User: How does a small protein grip a site made mostly of exposed strands, where backbone groups need hydrogen bonds and greasy side chains lie among polar ones? My target is an iron-sulfur cluster biosynthesis protein from Actinomycetes.

Target sequence: MLVLTPAAVEAVRAVTSAPNIPESAGLRIGSSGDGQGTLQLSAAEQPSEGDQVVEGEGARVFLEPRVADFLDNKTLDVQLDEQGTAHFLLLDQA

Starting minibinder: SSRELAEEFLEELREVLRENFPEETAERYYKSVLEAVRGENIFFFFPGGVSLSVSEGEDGKTVVWSFQLFDKNGNIIKRKRIEFPKQ

In silico complex, binder last:
Amino acid sequence: MLVLTPAAVEAVRAVTSAPNIPESAGLRIGSSGDGQGTLQLSAAEQPSEGDQVVEGEGARVFLEPRVADFLDNKTLDVQLDEQGTAHFLLLDQA
Amino acid sequence: SSRELAEEFLEELREVLRENFPEETAERYYKSVLEAVRGENIFFFFPGGVSLSVSEGEDGKTVVWSFQLFDKNGNIIKRKRIEFPKQ
């Protein structure tokens, strides 16, 4: 199952807590459609049909079916740059 | 200018992609970058450790584009950030 680091939990909460974002929102992770394994992450107001929902500590993540199995052995982490901009990355679980 | 900053950012990211991926893959990733920068509050992760963030500045009046290249351990090898007014 996809695991979020504490930094990722906070980043997901921040992305889904912006003004104009409903309370049902989460971070959606899907394929970008480039056929090369690129992941697109963005706020979504609700899960799409068939999405797997991963929820904990007020962070809500929606996994597109095409990527859910790939993400099952991954950890989602976040690093902030010096200005606080979030960068998501995937690490293998040990 | 904003246009010049954007062009420099995209050219540098394209070179990062070309240096780290086979040519055909790098060009496909670059097409995804071009689509991503038209959006708002969107993040891309390209396999092999390239992250792109398209976000807003603190006051909501600016757009921020940022990329980072990571090694396999999560260390930052290269990065670039630009910020410019919303159009």
């Amino acid at each position: 199952m996809l695991v979020l680091t504490p930094a990722a939990v906070e980043a997901v909460r921040a992305v889904t807590s912006a003004p104009n974002i409903p309370e049902s929102a989460g971070l959606r992770i899907g394929s970008s459609g480039d056929g090369q394994g690129t992941l697109q992450l963005s706020a979504a107001e609700q899960p799409s049909e068939g999405d797997q929902v991963v929820e904990g500590e007020g962070a809500r993540v929606f996994l597109e079916p095409r990527v859910a199995d790939f993400l099952d052995n991954k950890t989602l982490d976040v690093q902030l740059d010096e200005q606080g901009t979030a960068h998501f990355l995937l690490l293998d679980q040990a | 200018s904003s246009r010049e900053l954007a062009e420099e950012f995209l050219e540098e990211l394209r070179e990062v992609l070309r240096e780290n991926f086979p040519e055909e893959t790098a060009e496909r990733y670059y097409k995804s970058v071009l689509e991503a920068v038209r959006g708002e509050n969107i993040f891309f992760f390209f396999p092999g450790g390239v992250s792109l963030s398209v976000s807003e500045g603190e006051d909501g009046k600016t757009v921020v584009w940022s990329f980072q290249l990571f090694d396999k351990n999560g260390n930052i090898i290269k990065r670039k950030r630009i910020e410019f007014p919303k159009q």

Expert: The binder's first strand pairs with the backbone of target L39 and L41, its other strands meet the stretch around target H87, and its second helix lies against a target loop. Every structure here, and every rise, fall or lack of change in binding, is a computed estimate rather than a measurement. Each trial is compared with the parent sequence, meaning the best design up to that point.

User: What do S32I and F45H do together?

Expert: Binder S32, in helix 2, grazes target S32 and D34. F45, in strand 1, pairs with the backbone of target L39 and rests on L89 and L90. Computed binding goes up sharply, and this becomes the parent sequence. H45 keeps those contacts and I32 settles against target D34, although binder T25 and Y29 loosen their hold on target Q36. Isoleucine may fill space that serine leaves empty, but either swap could be responsible.

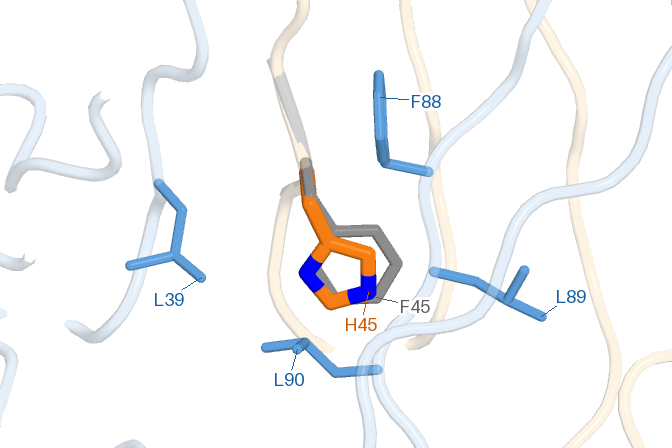
F45H is shown near target L39, F88, L89 and L90, with the old side chain gray, the new one orange and target residues blue. In every panel, a dashed line is a polar contact in that particular model; the text follows the consensus of the predictions, so the two can differ.

User: What about F43V with H45F?

Expert: F43, also in strand 1, bonds to the backbone of target L41 and nestles among V15, L41 and F88, while H45 covers target L89 and L90. Computed binding goes far down, with no reliable placement of the binder. Valine probably cannot fill the same hydrophobic patch, though restoring F45 may also cost something.

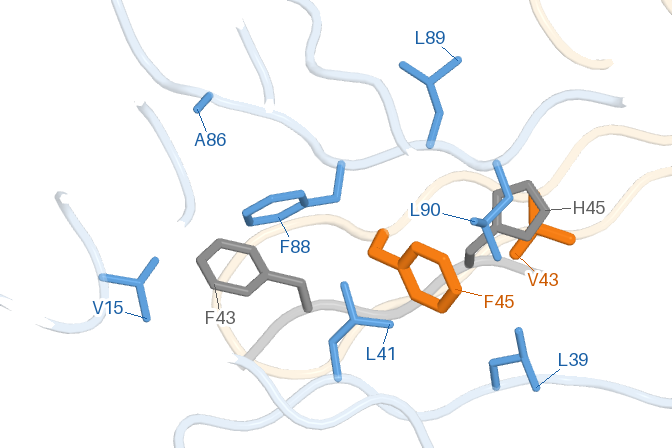
F43V and H45F appear with target V15, L39, L41, F88, L89 and L90.

User: And H45S alone?

Expert: This replaces the ring lying on target L89 and L90. Computed binding goes down steeply. Serine keeps the backbone bond to target L39 but reaches neither leucine, suggesting that strand pairing needs side-chain packing to support it.

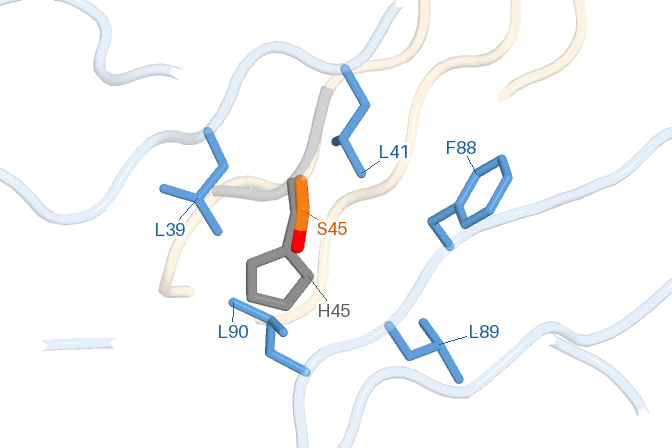
H45S sits beside target L39, L41, F88, L89 and L90.

User: How do S51V and S53K fare?

Expert: Both are in strand 2. S51 hydrogen-bonds to target H87 and the F88 backbone, and S53 to the backbone of target A86. The pair sends computed binding far down and leaves the pose uncertain. Losing both hydroxyls, or adding bulk so near the target backbone, could explain it.

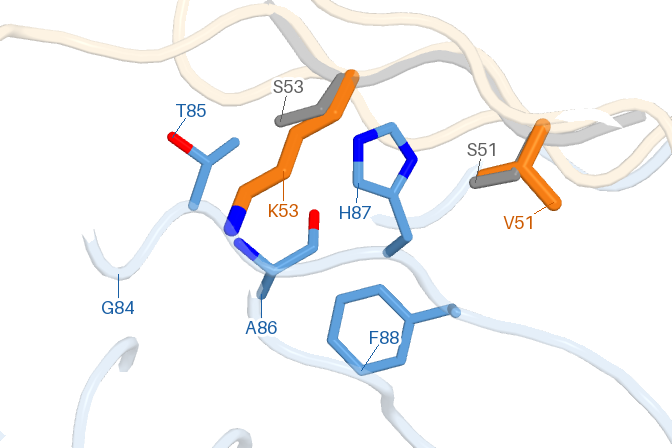
S51V and S53K are laid onto the parent's pose near target T85, A86, H87 and F88.

User: What happens with I76L?

Expert: I76 is a loop residue that only brushes target Q79. Computed binding goes down. Leucine finds no lasting contact with the target, but so faint an original contact hardly explains the loss.

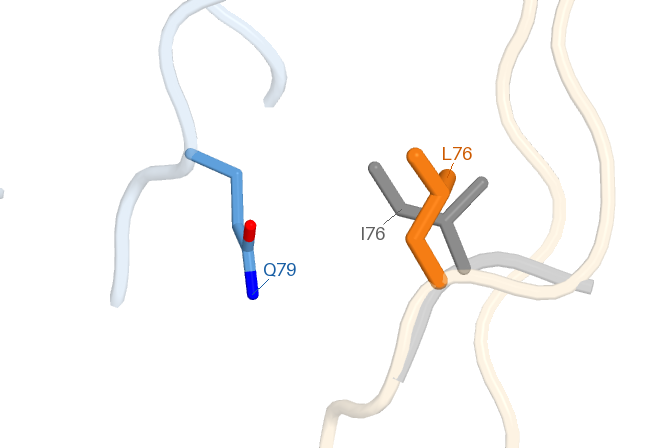
I76L is drawn with target Q79.

User: And R28Q with I32N?

Expert: From helix 2, R28 leans on target Q36 and I32 on target D34. Computed binding goes down by a wide margin, and no dependable pose emerges. The helix may need arginine's reach and charge, isoleucine's nonpolar bulk, or both.

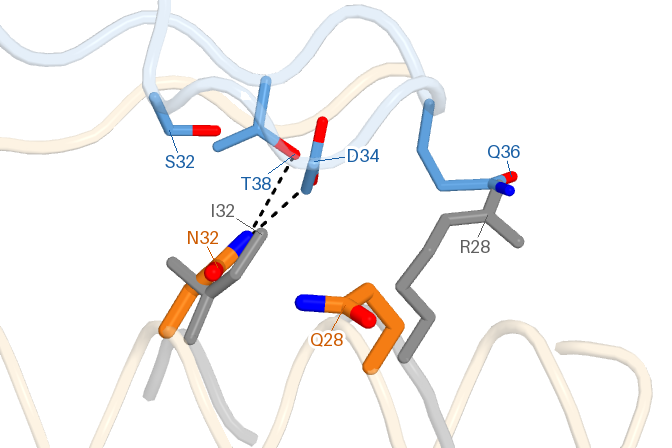
R28Q and I32N are shown with target S32, D34, Q36 and T38.

User: What does F46L do?

Expert: F46, at the end of strand 1, lies against target T38. With leucine, computed binding goes down heavily, and the new contacts cannot be trusted. Since leucine is also hydrophobic, the ring's size or flat shape probably matters.

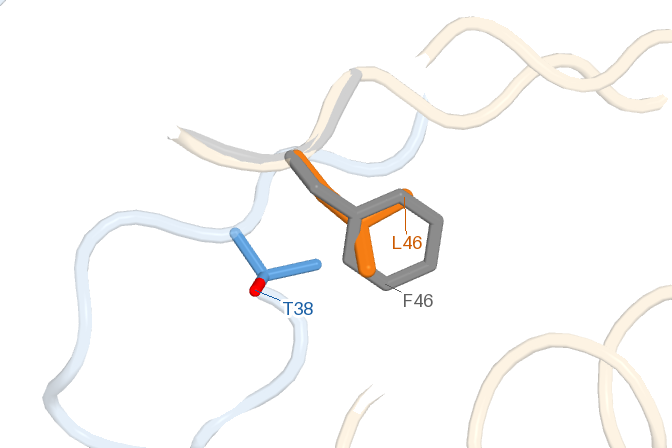
F46L appears beside target T38.

User: How about Y29S with Q68Y?

Expert: Y29, in helix 2, skims target D34, Q36 and T38, and Q68, in strand 3, rests on target H87. Computed binding goes far down, without a settled pose. Tyrosine might crowd target H87, or removing the Y29 ring might unsettle the helix. This trial cannot separate the two.

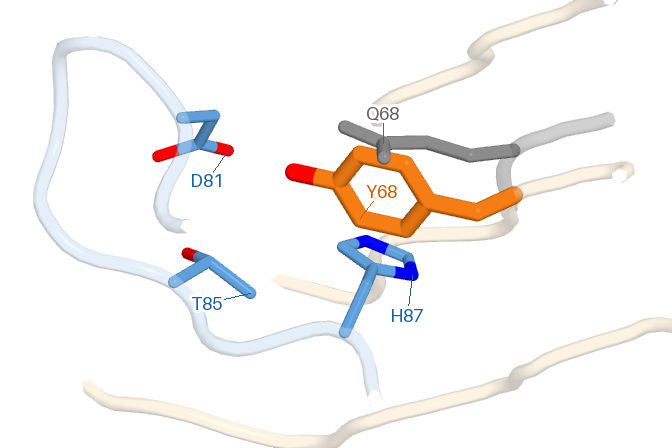
Q68Y is overlaid on the parent's pose near target D81, T85 and H87.

User: What comes of F44G and S53M?

Expert: F44, in strand 1, contacts target Q40, and S53 bonds to the backbone of target A86. Together the swaps take computed binding down sharply, leaving the binder's position unclear. Glycine removes the ring and tends to weaken strands, while methionine lacks serine's hydroxyl, so both are plausible causes.

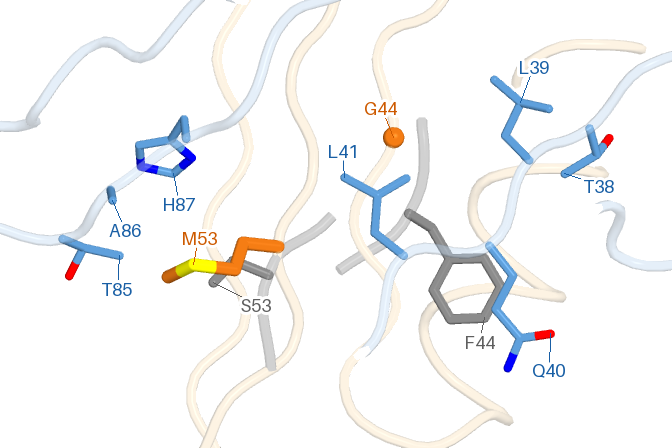
F44G and S53M are drawn with target T38, L39, Q40, L41, T85, A86 and H87.

User: And F46Y?

Expert: This adds a hydroxyl to the ring on target T38. Computed binding goes down a long way. Y46 holds no steady target contact, and binder F43 loses its packing on target V15 and L41 along with its backbone bond to L41. The hydroxyl may not fit without shifting the strand. Taken with F46L, this suggests a preference for an unsubstituted, nonpolar ring.

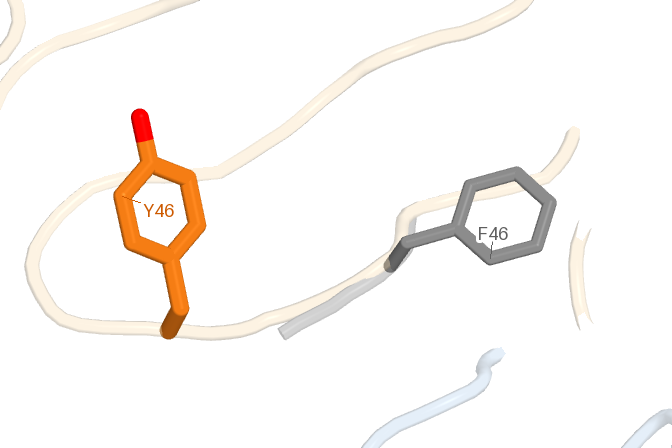
F46Y is shown with the old binder laid onto the new pose and no target residue near enough to draw.

User: What about H45V with F67N?

Expert: H45 pairs with target L39 and covers L89 and L90, whereas F67, in strand 3, scarcely reaches target H87. Computed binding goes down greatly, and the pose is unresolved. Valine may be too short, like serine at this position, and asparagine may disturb the binder's own packing.

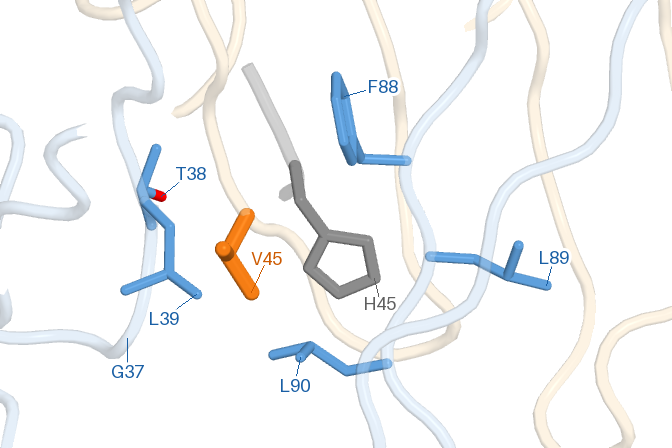
H45V is placed on the parent's pose near target T38, L39, F88, L89 and L90.

User: How does I76K compare?

Expert: The parent's isoleucine has just its glancing contact with target Q79. Computed binding stays about level, so the parent sequence is kept. Lysine brushes target Q79, L80 and D81 without forming a salt bridge, which may be why its charge adds nothing evident.

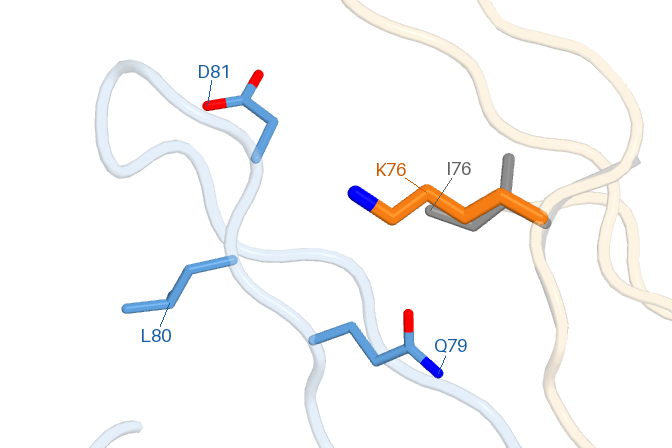
I76K appears with target Q79, L80 and D81.

User: And F67H alone?

Expert: F67 makes only marginal contact with target H87. Computed binding goes down drastically, with no trustworthy pose. The interface contacts do not explain this. Phenylalanine may support the binder's core in a way that the more polar histidine and asparagine cannot.

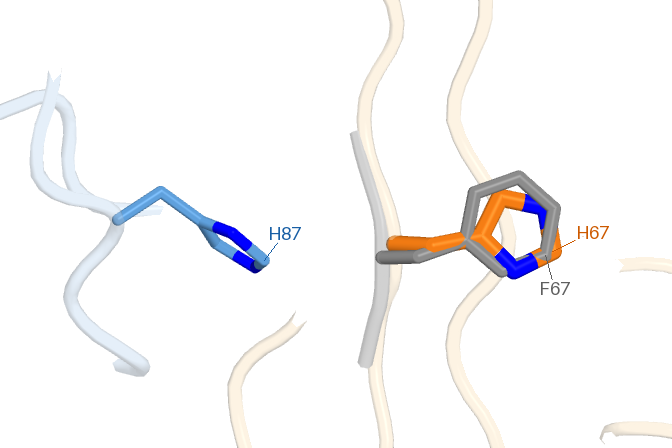
F67H is superimposed on the parent's pose beside target H87.

User: What do Q68S and I76Y do?

Expert: Q68 lies against target H87, and I76 grazes target Q79. Computed binding goes up, and both swaps join the parent sequence. S68 still touches target H87 and now hydrogen-bonds to it, while Y76 lightly meets target Q79, L80, D81 and H87. A small hydroxyl group may suit the histidine and leave room for the tyrosine, though neither swap is tested alone.

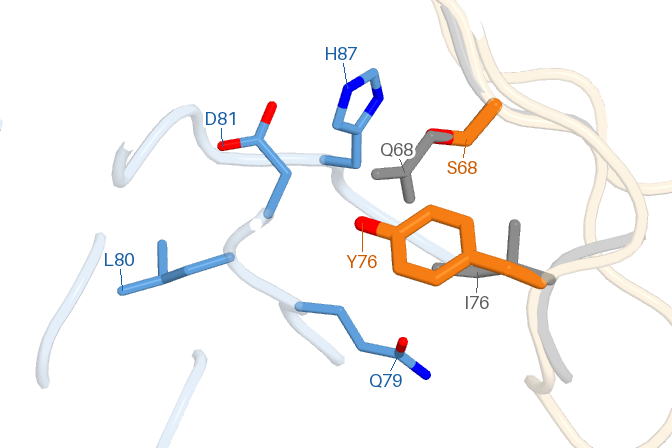
Q68S and I76Y are shown with target Q79, L80, D81 and H87.

User: How about F44H with P47N?

Expert: In this parent sequence, F44 rests on target S32 and Q40, and P47, in the loop after strand 1, on target G37. Computed binding goes far down, and the binder has no clear placement. Histidine may pack less well here, or the loop may need proline's rigidity.

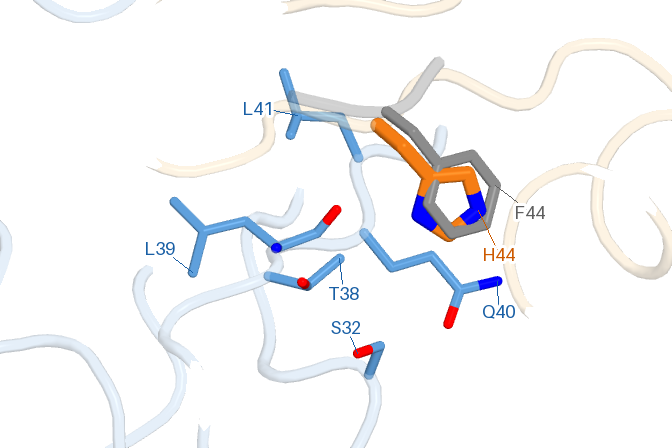
F44H is drawn among target S32, T38, L39, Q40 and L41.

User: What happens with S55V?

Expert: S55, in strand 2, just reaches target T85. Valine moves computed binding up and is carried into the parent sequence. It touches target T85 only lightly too, but elsewhere binder R28 gains a salt bridge to target D34. Valine favors strands and may steady the sheet, although the local contacts do not account for the gain.

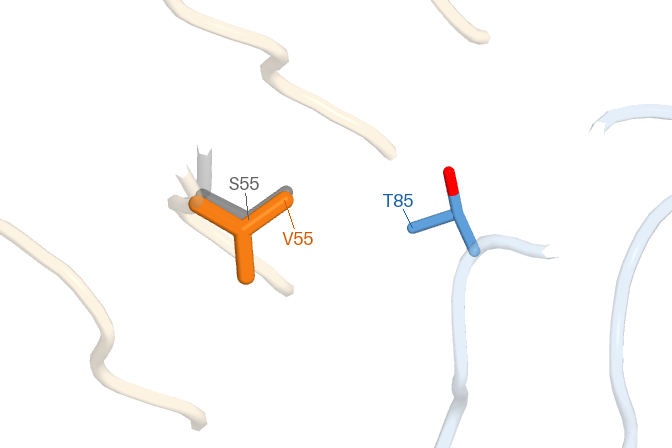
S55V sits near target T85.

User: And S51H with F70D?

Expert: S51 bonds to target H87 and the F88 backbone, while F70, in strand 3, spreads over target Q79, H87 and L89. Computed binding goes down severely, with no convincing pose. Histidine may be too large for serine's place, and aspartate would put a charge against the nonpolar target L89.

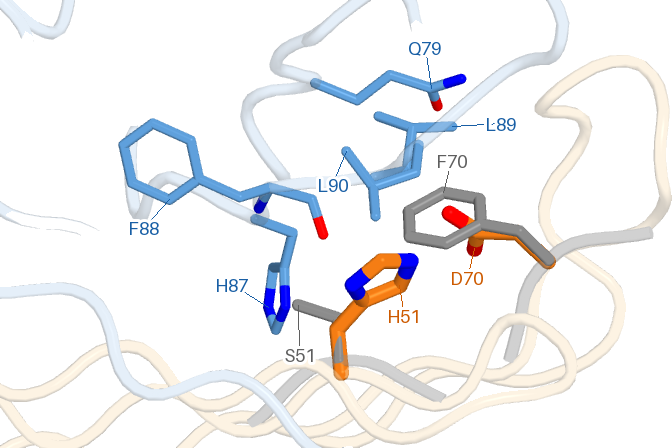
S51H and F70D are laid onto the parent's pose near target Q79, H87, F88, L89 and L90.

User: Which design comes out best overall?

Expert: It is the one carrying S32I, F45H, S55V, Q68S and I76Y. Its computed binding is far above that of the start, and its interface is predicted with confidence.

Final sequence: SSRELAEEFLEELREVLRENFPEETAERYYKIVLEAVRGENIFFHFPGGVSLSVVEGEDGKTVVWSFSLFDKNGNYIKRKRIEFPKQ

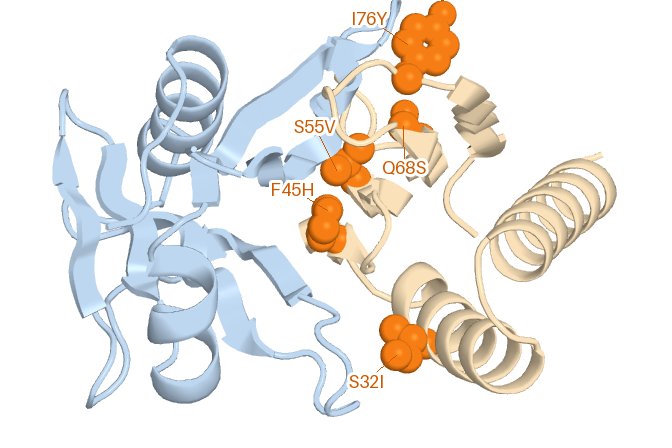
The whole final complex shows the target in pale blue and the binder in pale orange, with side chains that differ from the start as orange spheres.

User: So what does this target want from a binder?

Expert: The predictions favor a strand that pairs with target L39 and L41 and carries rings: F43 against target L41 and F88, F44 against S32 and Q40, H45 against L89 and L90, and F46 against T38. The evidence is cleanest for binder H45 and F46, which are changed singly.

Around target H87, they favor small hydroxyl side chains. Binder S51 and S66 bond to that histidine, S51 and S53 bond to the neighboring target backbone, and S68 lies against the ring, though its hydrogen bond is absent from the final model. Binder F70 adds an aromatic cover. At the edges, binder R28 and R81 form salt bridges with target D34 and D81, and binder I32 also rests on D34. Binder V55, F67 and Y76 belong to the favored design despite little direct contact.

The predictions argue against shrinking binder H45, replacing F46 even with leucine or tyrosine, making F67 polar, or putting leucine at 76. Less certainly, because those swaps come in pairs, they also discourage bulk at binder positions 51, 53 and 68 and the loss of phenylalanine at 43, 44 or 70.